The target is a bacterial YCII-related domain-containing protein.

Target sequence: MPELEQFLYVLRPARVEMITEGPTDREQEVVGRHFQHLKHLAADGIVLMAGRTSDSGADTMGHVVFEAESATAARRLMESDPAIIDGVMTATFYPYRVAVTGGAFAGKEHG

Starting minibinder: MTKDEVFKELALEYIPEAKEVEAKVENGRVTLTLKSDKGEITVSTKLATEDPEDFENNFFLFLLQGKNQLIKFDAAN

Predicted complex (target, then binder):
């Protein structure tokens, strides 16, 4: 049986002012749904990790590392992200390989 | 900590420009009152979650909005 493949998508604001000045009410609602979406995928074991740069500059980005059966399935999953559906963020998609993980990152050392 | 207290602590962390912060979570909304030596402003948004553990990652952009609005307010006054 084929193993799952790994992928990355990198998120950037569609409107840079969302980061540099703050979100509109609509943008905040969409970002909230985006976060809940990623939490659910992580709980299901689909998302391996997700994060964002913690700066407030124009170059800020978010990222999602996840697994899927194929690149086609992975693109569909990326395209289901509320932030992309509602046009609050854009994404760049990559095939990916997790090369190194730390023990604390794996969750086993935290209990 | 209460929901109000969690938001207040987050706002103090994200918005060092504020000398005082009040936070109120009620009726599915969060409202921050941000005070400086020039006066005060208020920002508000709807909640996507009631779980305080999610507030930072759900609302970091709302916190940035409050910061940037306070900076603009101070520059204009």
């Amino acid at each position: 049986m084929p193993e799952l493949e790994q992928f990355l998508y990198v998120l950037r604001p569609a409107r840079v002012e969302m980061i540099t000045e703050g979100p509109t009410d609509r943008e905040q609602e969409v970002v909230g749904r985006h976060f809940q979406h990623l939490k659910h995928l992580a709980a299901d074991g689909i998302v391996l990790m997700a994060g964002r740069t913690s700066d407030s500059g124009a170059d800020t980005m978010g990222h999602v590392v996840f697994e899927a059966e194929s690149a086609t399935a992975a693109r569909r999953l990326m395209e289901s992200d509320p932030a992309i559906i509602d046009g609050v963020m854009t994404a760049t998609f990559y095939p990916y390989r997790v090369a190194v993980t730390g023990g604390a990152f794996a969750g086993k050392e935290h209990g | 900590m209460t929901k109000d207290e969690v938001f207040k602590e987050l706002a103090l962390e994200y918005i060092p420009e504020a000398k005082e912060v009040e936070a109120k979570v009620e009726n599915g909304r969060v409202t921050l009152t941000l005070k400086s030596d020039k006066g005060e402003i208020t920002v508000s948004t709807k909640l996507a979650t009631e779980d305080p553990e999610d507030f930072e990652n759900n609302f970091f952009l709302f916190l940035l909005q409050g910061k940037n609005q306070l900076i603009k307010f101070d520059a204009a006054n």

All structures and effects on binding described here are computed predictions, not measurements.

The first mutant combines L61R and F62W in the binder's second helix. Leu61 rests against the target's Met18, Ile19, Pro23 and Val31, while Phe62 has a backbone hydrogen bond with target Gln28. With these mutations, the predicted association seems to deteriorate sharply. No reliable docked arrangement emerges. Burying a charge in that greasy patch is probably costly, but the bulkier tryptophan may also contribute. The starting design remains the current lead.

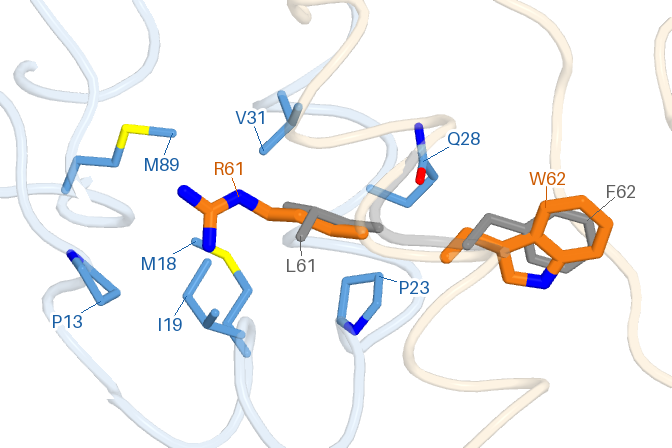
L61R and F62W laid onto the starting pose near target Met18, Ile19, Pro23, Gln28 and Val31, with old side chains gray, new ones orange and target residues blue. The close-ups each come from a single predicted structure, whose polar contacts are dashed; the text counts only contacts that most of the models share.

F60D replaces a ring on the same helix that lies against target Arg52. The modeled interface is plausibly as stable as before. Asp60 forms a salt bridge with Arg52, but binder Asn57 loses its hydrogen bond to that arginine and Leu61 leaves target Val31. Gains and losses may cancel, and Phe60 stays.

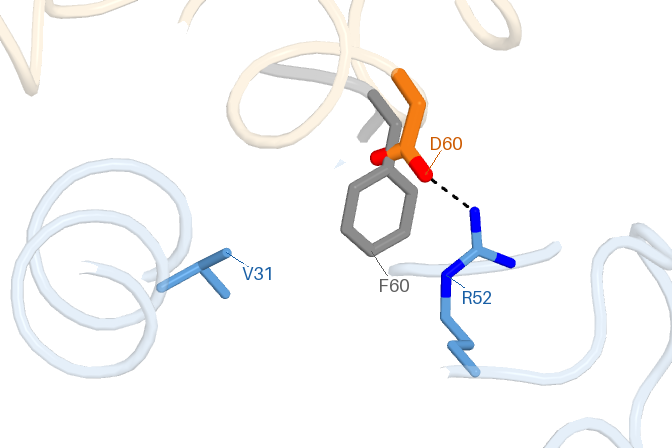
F60D with target Val31 and Arg52.

D54K reverses the charge of a second-helix residue that touches target Phe35 and forms a salt bridge with target Lys39. When it is modeled, the complex is severely destabilized. The binder has no dependable placement, probably because attraction to Lys39 has become repulsion. Asp54 is retained.

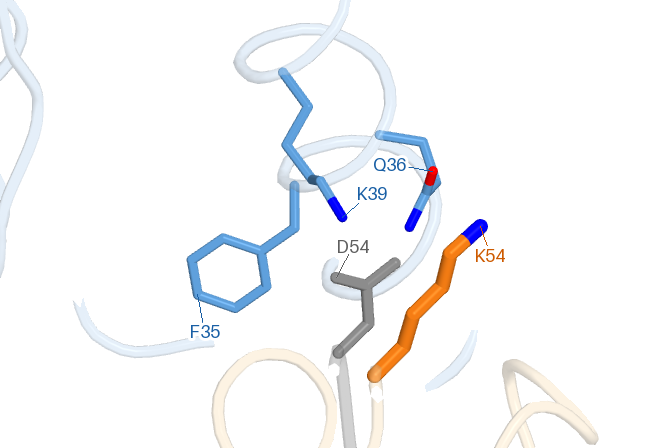
D54K with target Phe35, Gln36 and Lys39.

N57P removes an amide, early in that helix, that meets target Phe35 and hydrogen-bonds to Arg52. So edited, the binder is predicted to bind about as strongly. Proline keeps the Phe35 contact, and binder Glu56 now pairs with Arg52, perhaps making up for the lost bond. The current lead is unchanged.

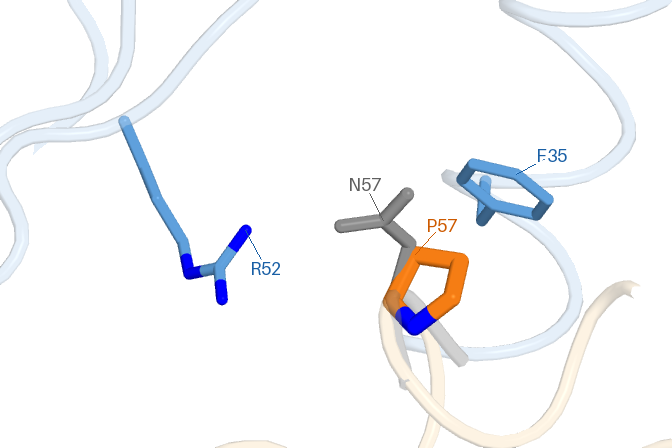
N57P with target Phe35 and Arg52.

Q65K alters a residue farther along the helix, beside the target's loop residues Gly22 and Pro23. Introducing it leaves predicted affinity essentially unchanged. Lysine keeps these contacts and hydrogen-bonds to the Pro23 backbone, while binder Thr45 parts from target Gln28. An exposed bond probably earns little in competition with water, and the mutation is not adopted.

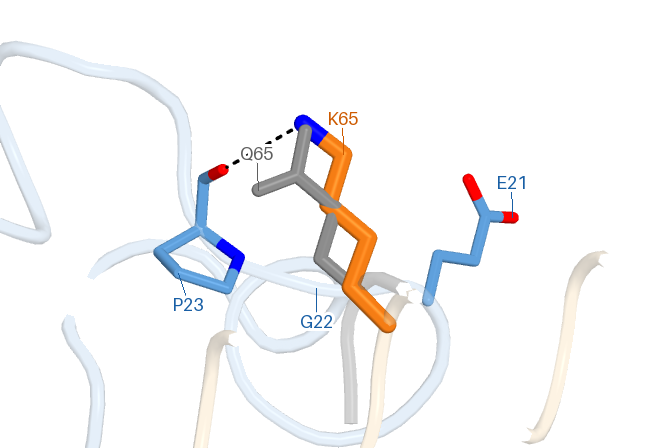
Q65K with target Glu21, Gly22 and Pro23.

N57D and L61F together change the asparagine bonded to target Arg52 and the leucine in the target's hydrophobic patch. The model indicates greatly improved binding. Asp57 forms a salt bridge with Arg52 and still touches Phe35, while Phe61 keeps the leucine's partners and also reaches target Met89. Charge pairing and fuller burial could both help, though their shares cannot be separated. This mutant becomes the current lead.

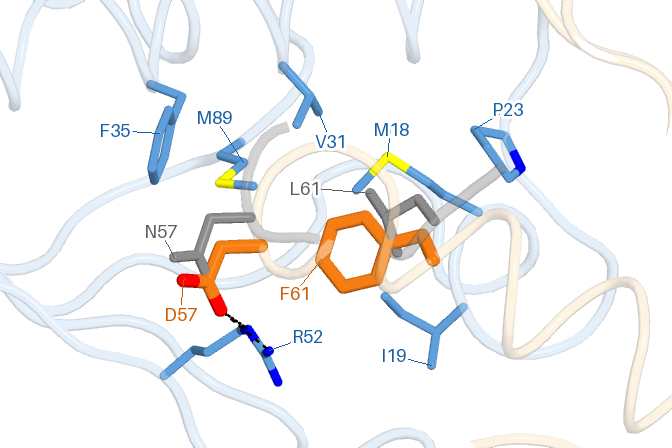
N57D and L61F with target Met18, Ile19, Pro23, Val31, Phe35, Arg52 and Met89.

D54Y exchanges the aspartate, which in the current lead engages target Phe35, Gln36 and Lys39, for an aromatic residue. The predicted association seems to deteriorate. Tyrosine touches and hydrogen-bonds to Lys39, but gives up the salt bridge and the other partners. Together with D54K, this suggests that negative charge matters here, and Asp54 stays.

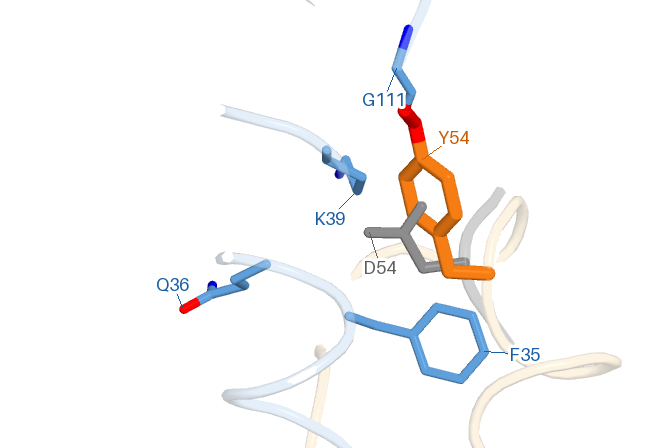
D54Y with target Phe35, Gln36 and Lys39.

F60L trims the ring that now contacts target Arg52 and Ser54. The computed interface is plausibly far less stable. Leucine reaches only Arg52, and binder Ala48 loses touch with target Gln28. An arginine can favor an aromatic face or a carboxylate, and leucine offers neither, which may explain why aspartate was tolerated earlier. Phe60 is kept.

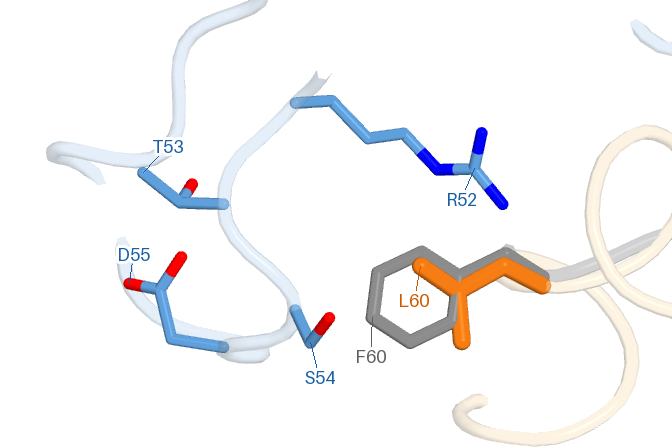
F60L with target Arg52, Thr53, Ser54 and Asp55.

F62M changes a helical residue that only grazes target Pro23 and Gln28. In the model, the complex is strongly destabilized. Methionine finds no lasting partner, and the binder shifts, losing the contacts of its Arg29 and Lys46 with target Asp25 while making others. The ring's own light contacts do not explain so large an effect, but it may brace the binder's shape. Phe62 remains.

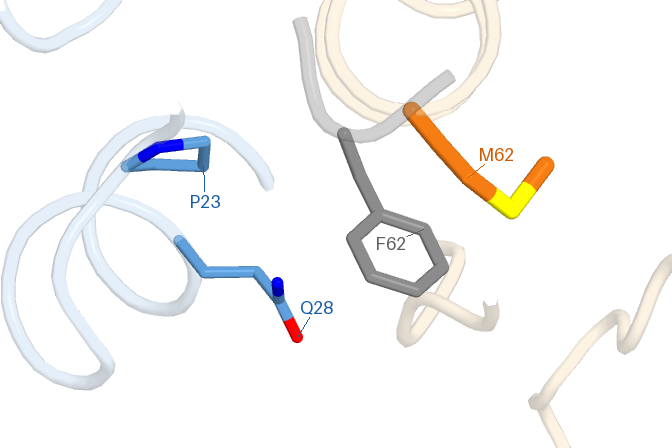
F62M with target Pro23 and Gln28.

K46P acts on the binder's third strand, where lysine lies against target Asp25 and Glu29. With this edit, the binder is expected to bind more strongly. Proline keeps both neighbors and adds target Gln28, although binder Phe61 slips off Met89. The lysine had no salt bridge to lose, and a compact, rigid ring may fit this target helix better. The mutant becomes the current lead.

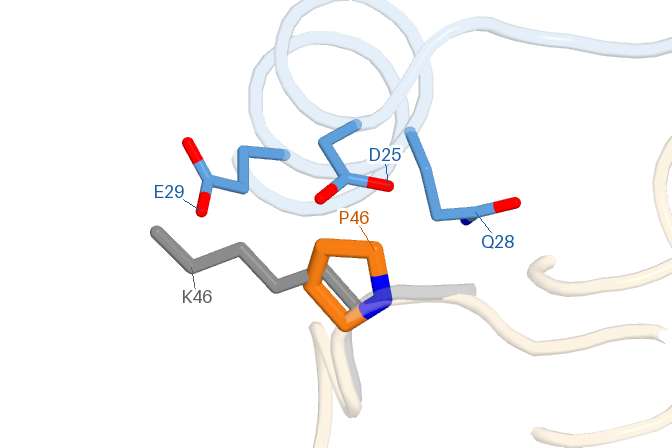
K46P with target Asp25, Gln28 and Glu29.

T49I enlarges a binder loop residue that just brushes target Gln36. Introducing it leaves predicted affinity about where it was. Isoleucine settles against target Gly32 and Gln36, but binder Asp51 loses its salt bridge with Lys39 and Asp54 its hydrogen bond to Gln36. The added packing appears to be offset, so Thr49 stays.

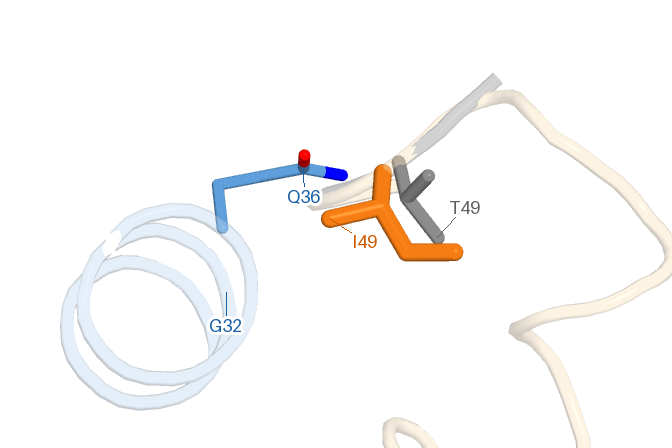
T49I with target Gly32 and Gln36.

Q65G removes a side chain that now leans on target Glu21 and Gly22. The prediction is improved binding. Glycine only skims the target from Ile19 to Gly22, but binder Phe61 gains target Pro13 and regains Met89, and binder Tyr14 hydrogen-bonds to Arg52. The Asp51 salt bridge is lost. Glycine usually costs helix stability, yet here removing bulk, which lysine did not do, may let the helix seat more closely. This mutant is the new current lead.

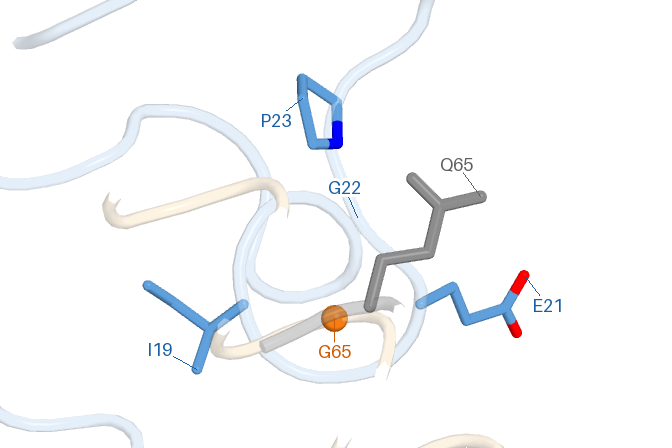
Q65G with target Ile19, Glu21, Gly22 and Pro23.

T45L and N68Y come as a pair. Thr45, on the third strand, touches target Gln28, while Asn68, on the second helix, touches target Thr20 and hydrogen-bonds to the Ile19 backbone. The modeled association seems to deteriorate. Leu45 adds target Pro23, and Tyr68 extends to hydrogen-bond with target Ser56 and Gly57, but the Ile19 bond disappears and binder Phe60 leaves Ser54. Either larger residue might disturb the fit despite the wider contact. Neither is carried forward.

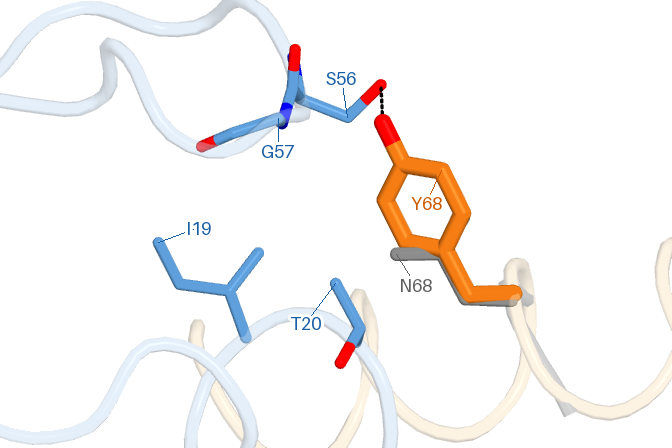
N68Y with target Ile19, Thr20, Ser56 and Gly57.

D57P and F61W replace the aspartate paired with target Arg52 and the ring in the hydrophobic patch. The predicted interface is plausibly less stable. Pro57 keeps Phe35, with binder Glu56 again taking over Arg52, while Trp61 gains target Thr60 but loses Ile19. Tryptophan may be too large, or the aspartate may be missed, since proline was previously tolerated only as a substitute for asparagine. The current lead stands.

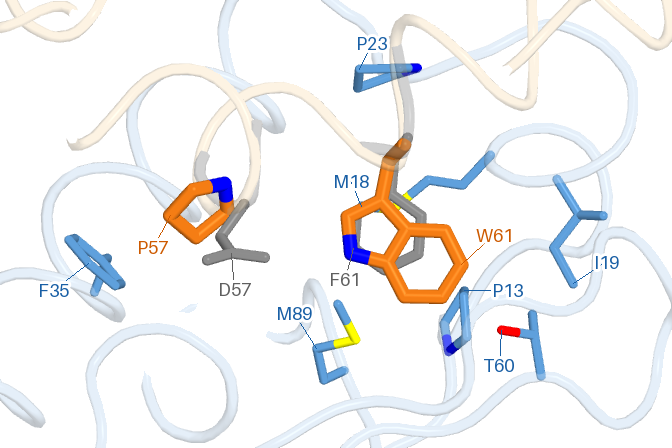
D57P and F61W with target Pro13, Met18, Ile19, Pro23, Phe35, Thr60 and Met89.

K72S shortens a residue late in the second helix that forms a salt bridge with target Glu21. When it is modeled, the complex is practically unaffected. Serine makes no persistent contact, suggesting that this peripheral charge pair contributes little. The mutation is not taken up.

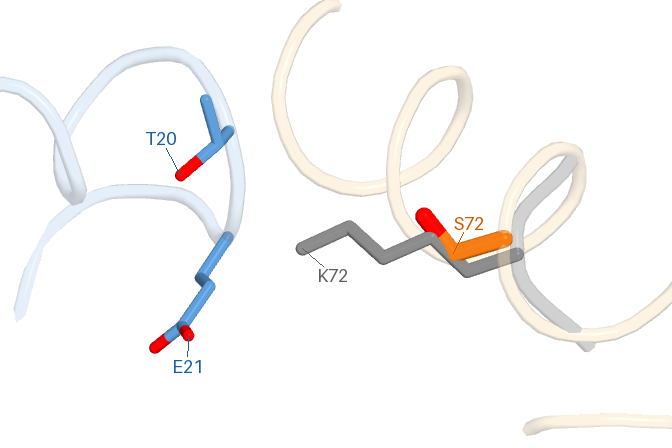
K72S with target Thr20 and Glu21.

N58V changes a second-helix residue whose backbone hydrogen-bonds to target Gln28. Carrying this mutation, the binder is predicted to bind more strongly. Valine preserves that bond and adds contact with target Phe35. A small nonpolar group probably suits the neighboring ring better than an amide that must shed water. This mutant becomes the current lead.

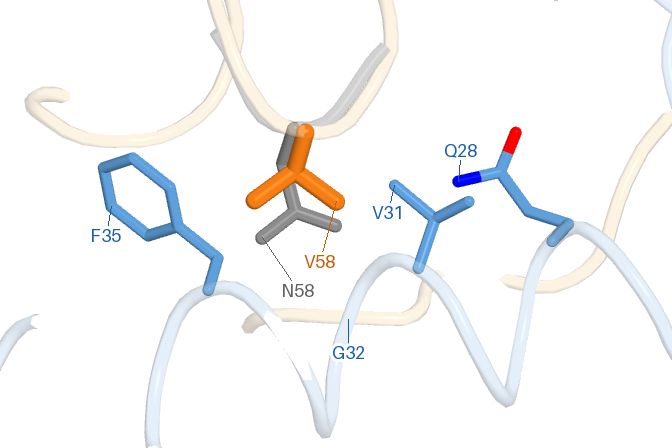
N58V with target Gln28, Val31, Gly32 and Phe35.

R29L, on the binder's second strand, replaces an arginine salt-bridged to target Asp25. Introducing it makes little difference to predicted affinity. Leucine has no regular target partner, while binder Thr45 gains a hydrogen bond to Gln28. That bond may compensate, or the bridge may be worth little. Arg29 stays.

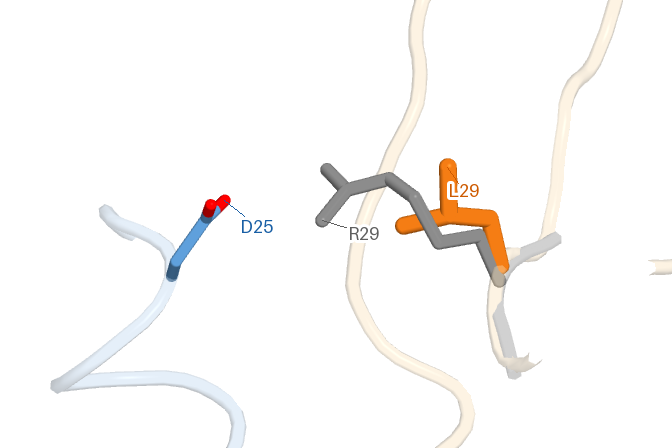
R29L with target Asp25.

The best design overall carries K46P, N57D, N58V, L61F and Q65G, and is predicted to bind far better than the starting one, with a confidently modeled interface.

Final sequence: MTKDEVFKELALEYIPEAKEVEAKVENGRVTLTLKSDKGEITVSTPLATEDPEDFEDVFFFFLLGGKNQLIKFDAAN

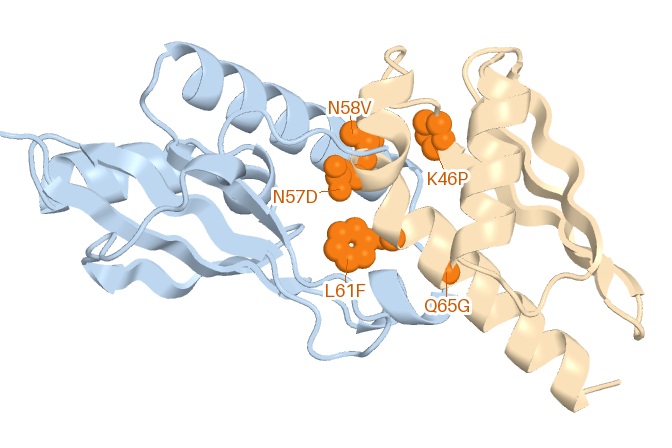
The whole final complex, with the target pale blue, the binder pale orange and side chains that differ from the start as orange spheres.

For this target, the predictions favor an interface carried by the binder's second helix. Phenylalanine at position 61 fills the hydrophobic patch of target Pro13, Met18, Ile19, Pro23 and Met89, and valine at 58 meets target Phe35. Aspartate at 54 answers the target's Lys39, while aspartate at 57 and phenylalanine at 60 engage its Arg52. The support for Asp57 and Phe61 comes from changing them together. Phenylalanine is worth keeping at 62 despite its light contact, and compact residues are favored at 46 and 65, with proline against the target helix bearing Gln28 and glycine beside the loop at Gly22.

The predictions argue against lysine or tyrosine at 54, leucine at 60 and methionine at 62. Arginine or tryptophan at 61, tryptophan at 62 and extra bulk at 45 and 68 are also suspect, though these appear only in paired mutations. The binder's peripheral charges at 29 and 72 seem individually dispensable, and added contacts seem to offer little when they displace existing ones.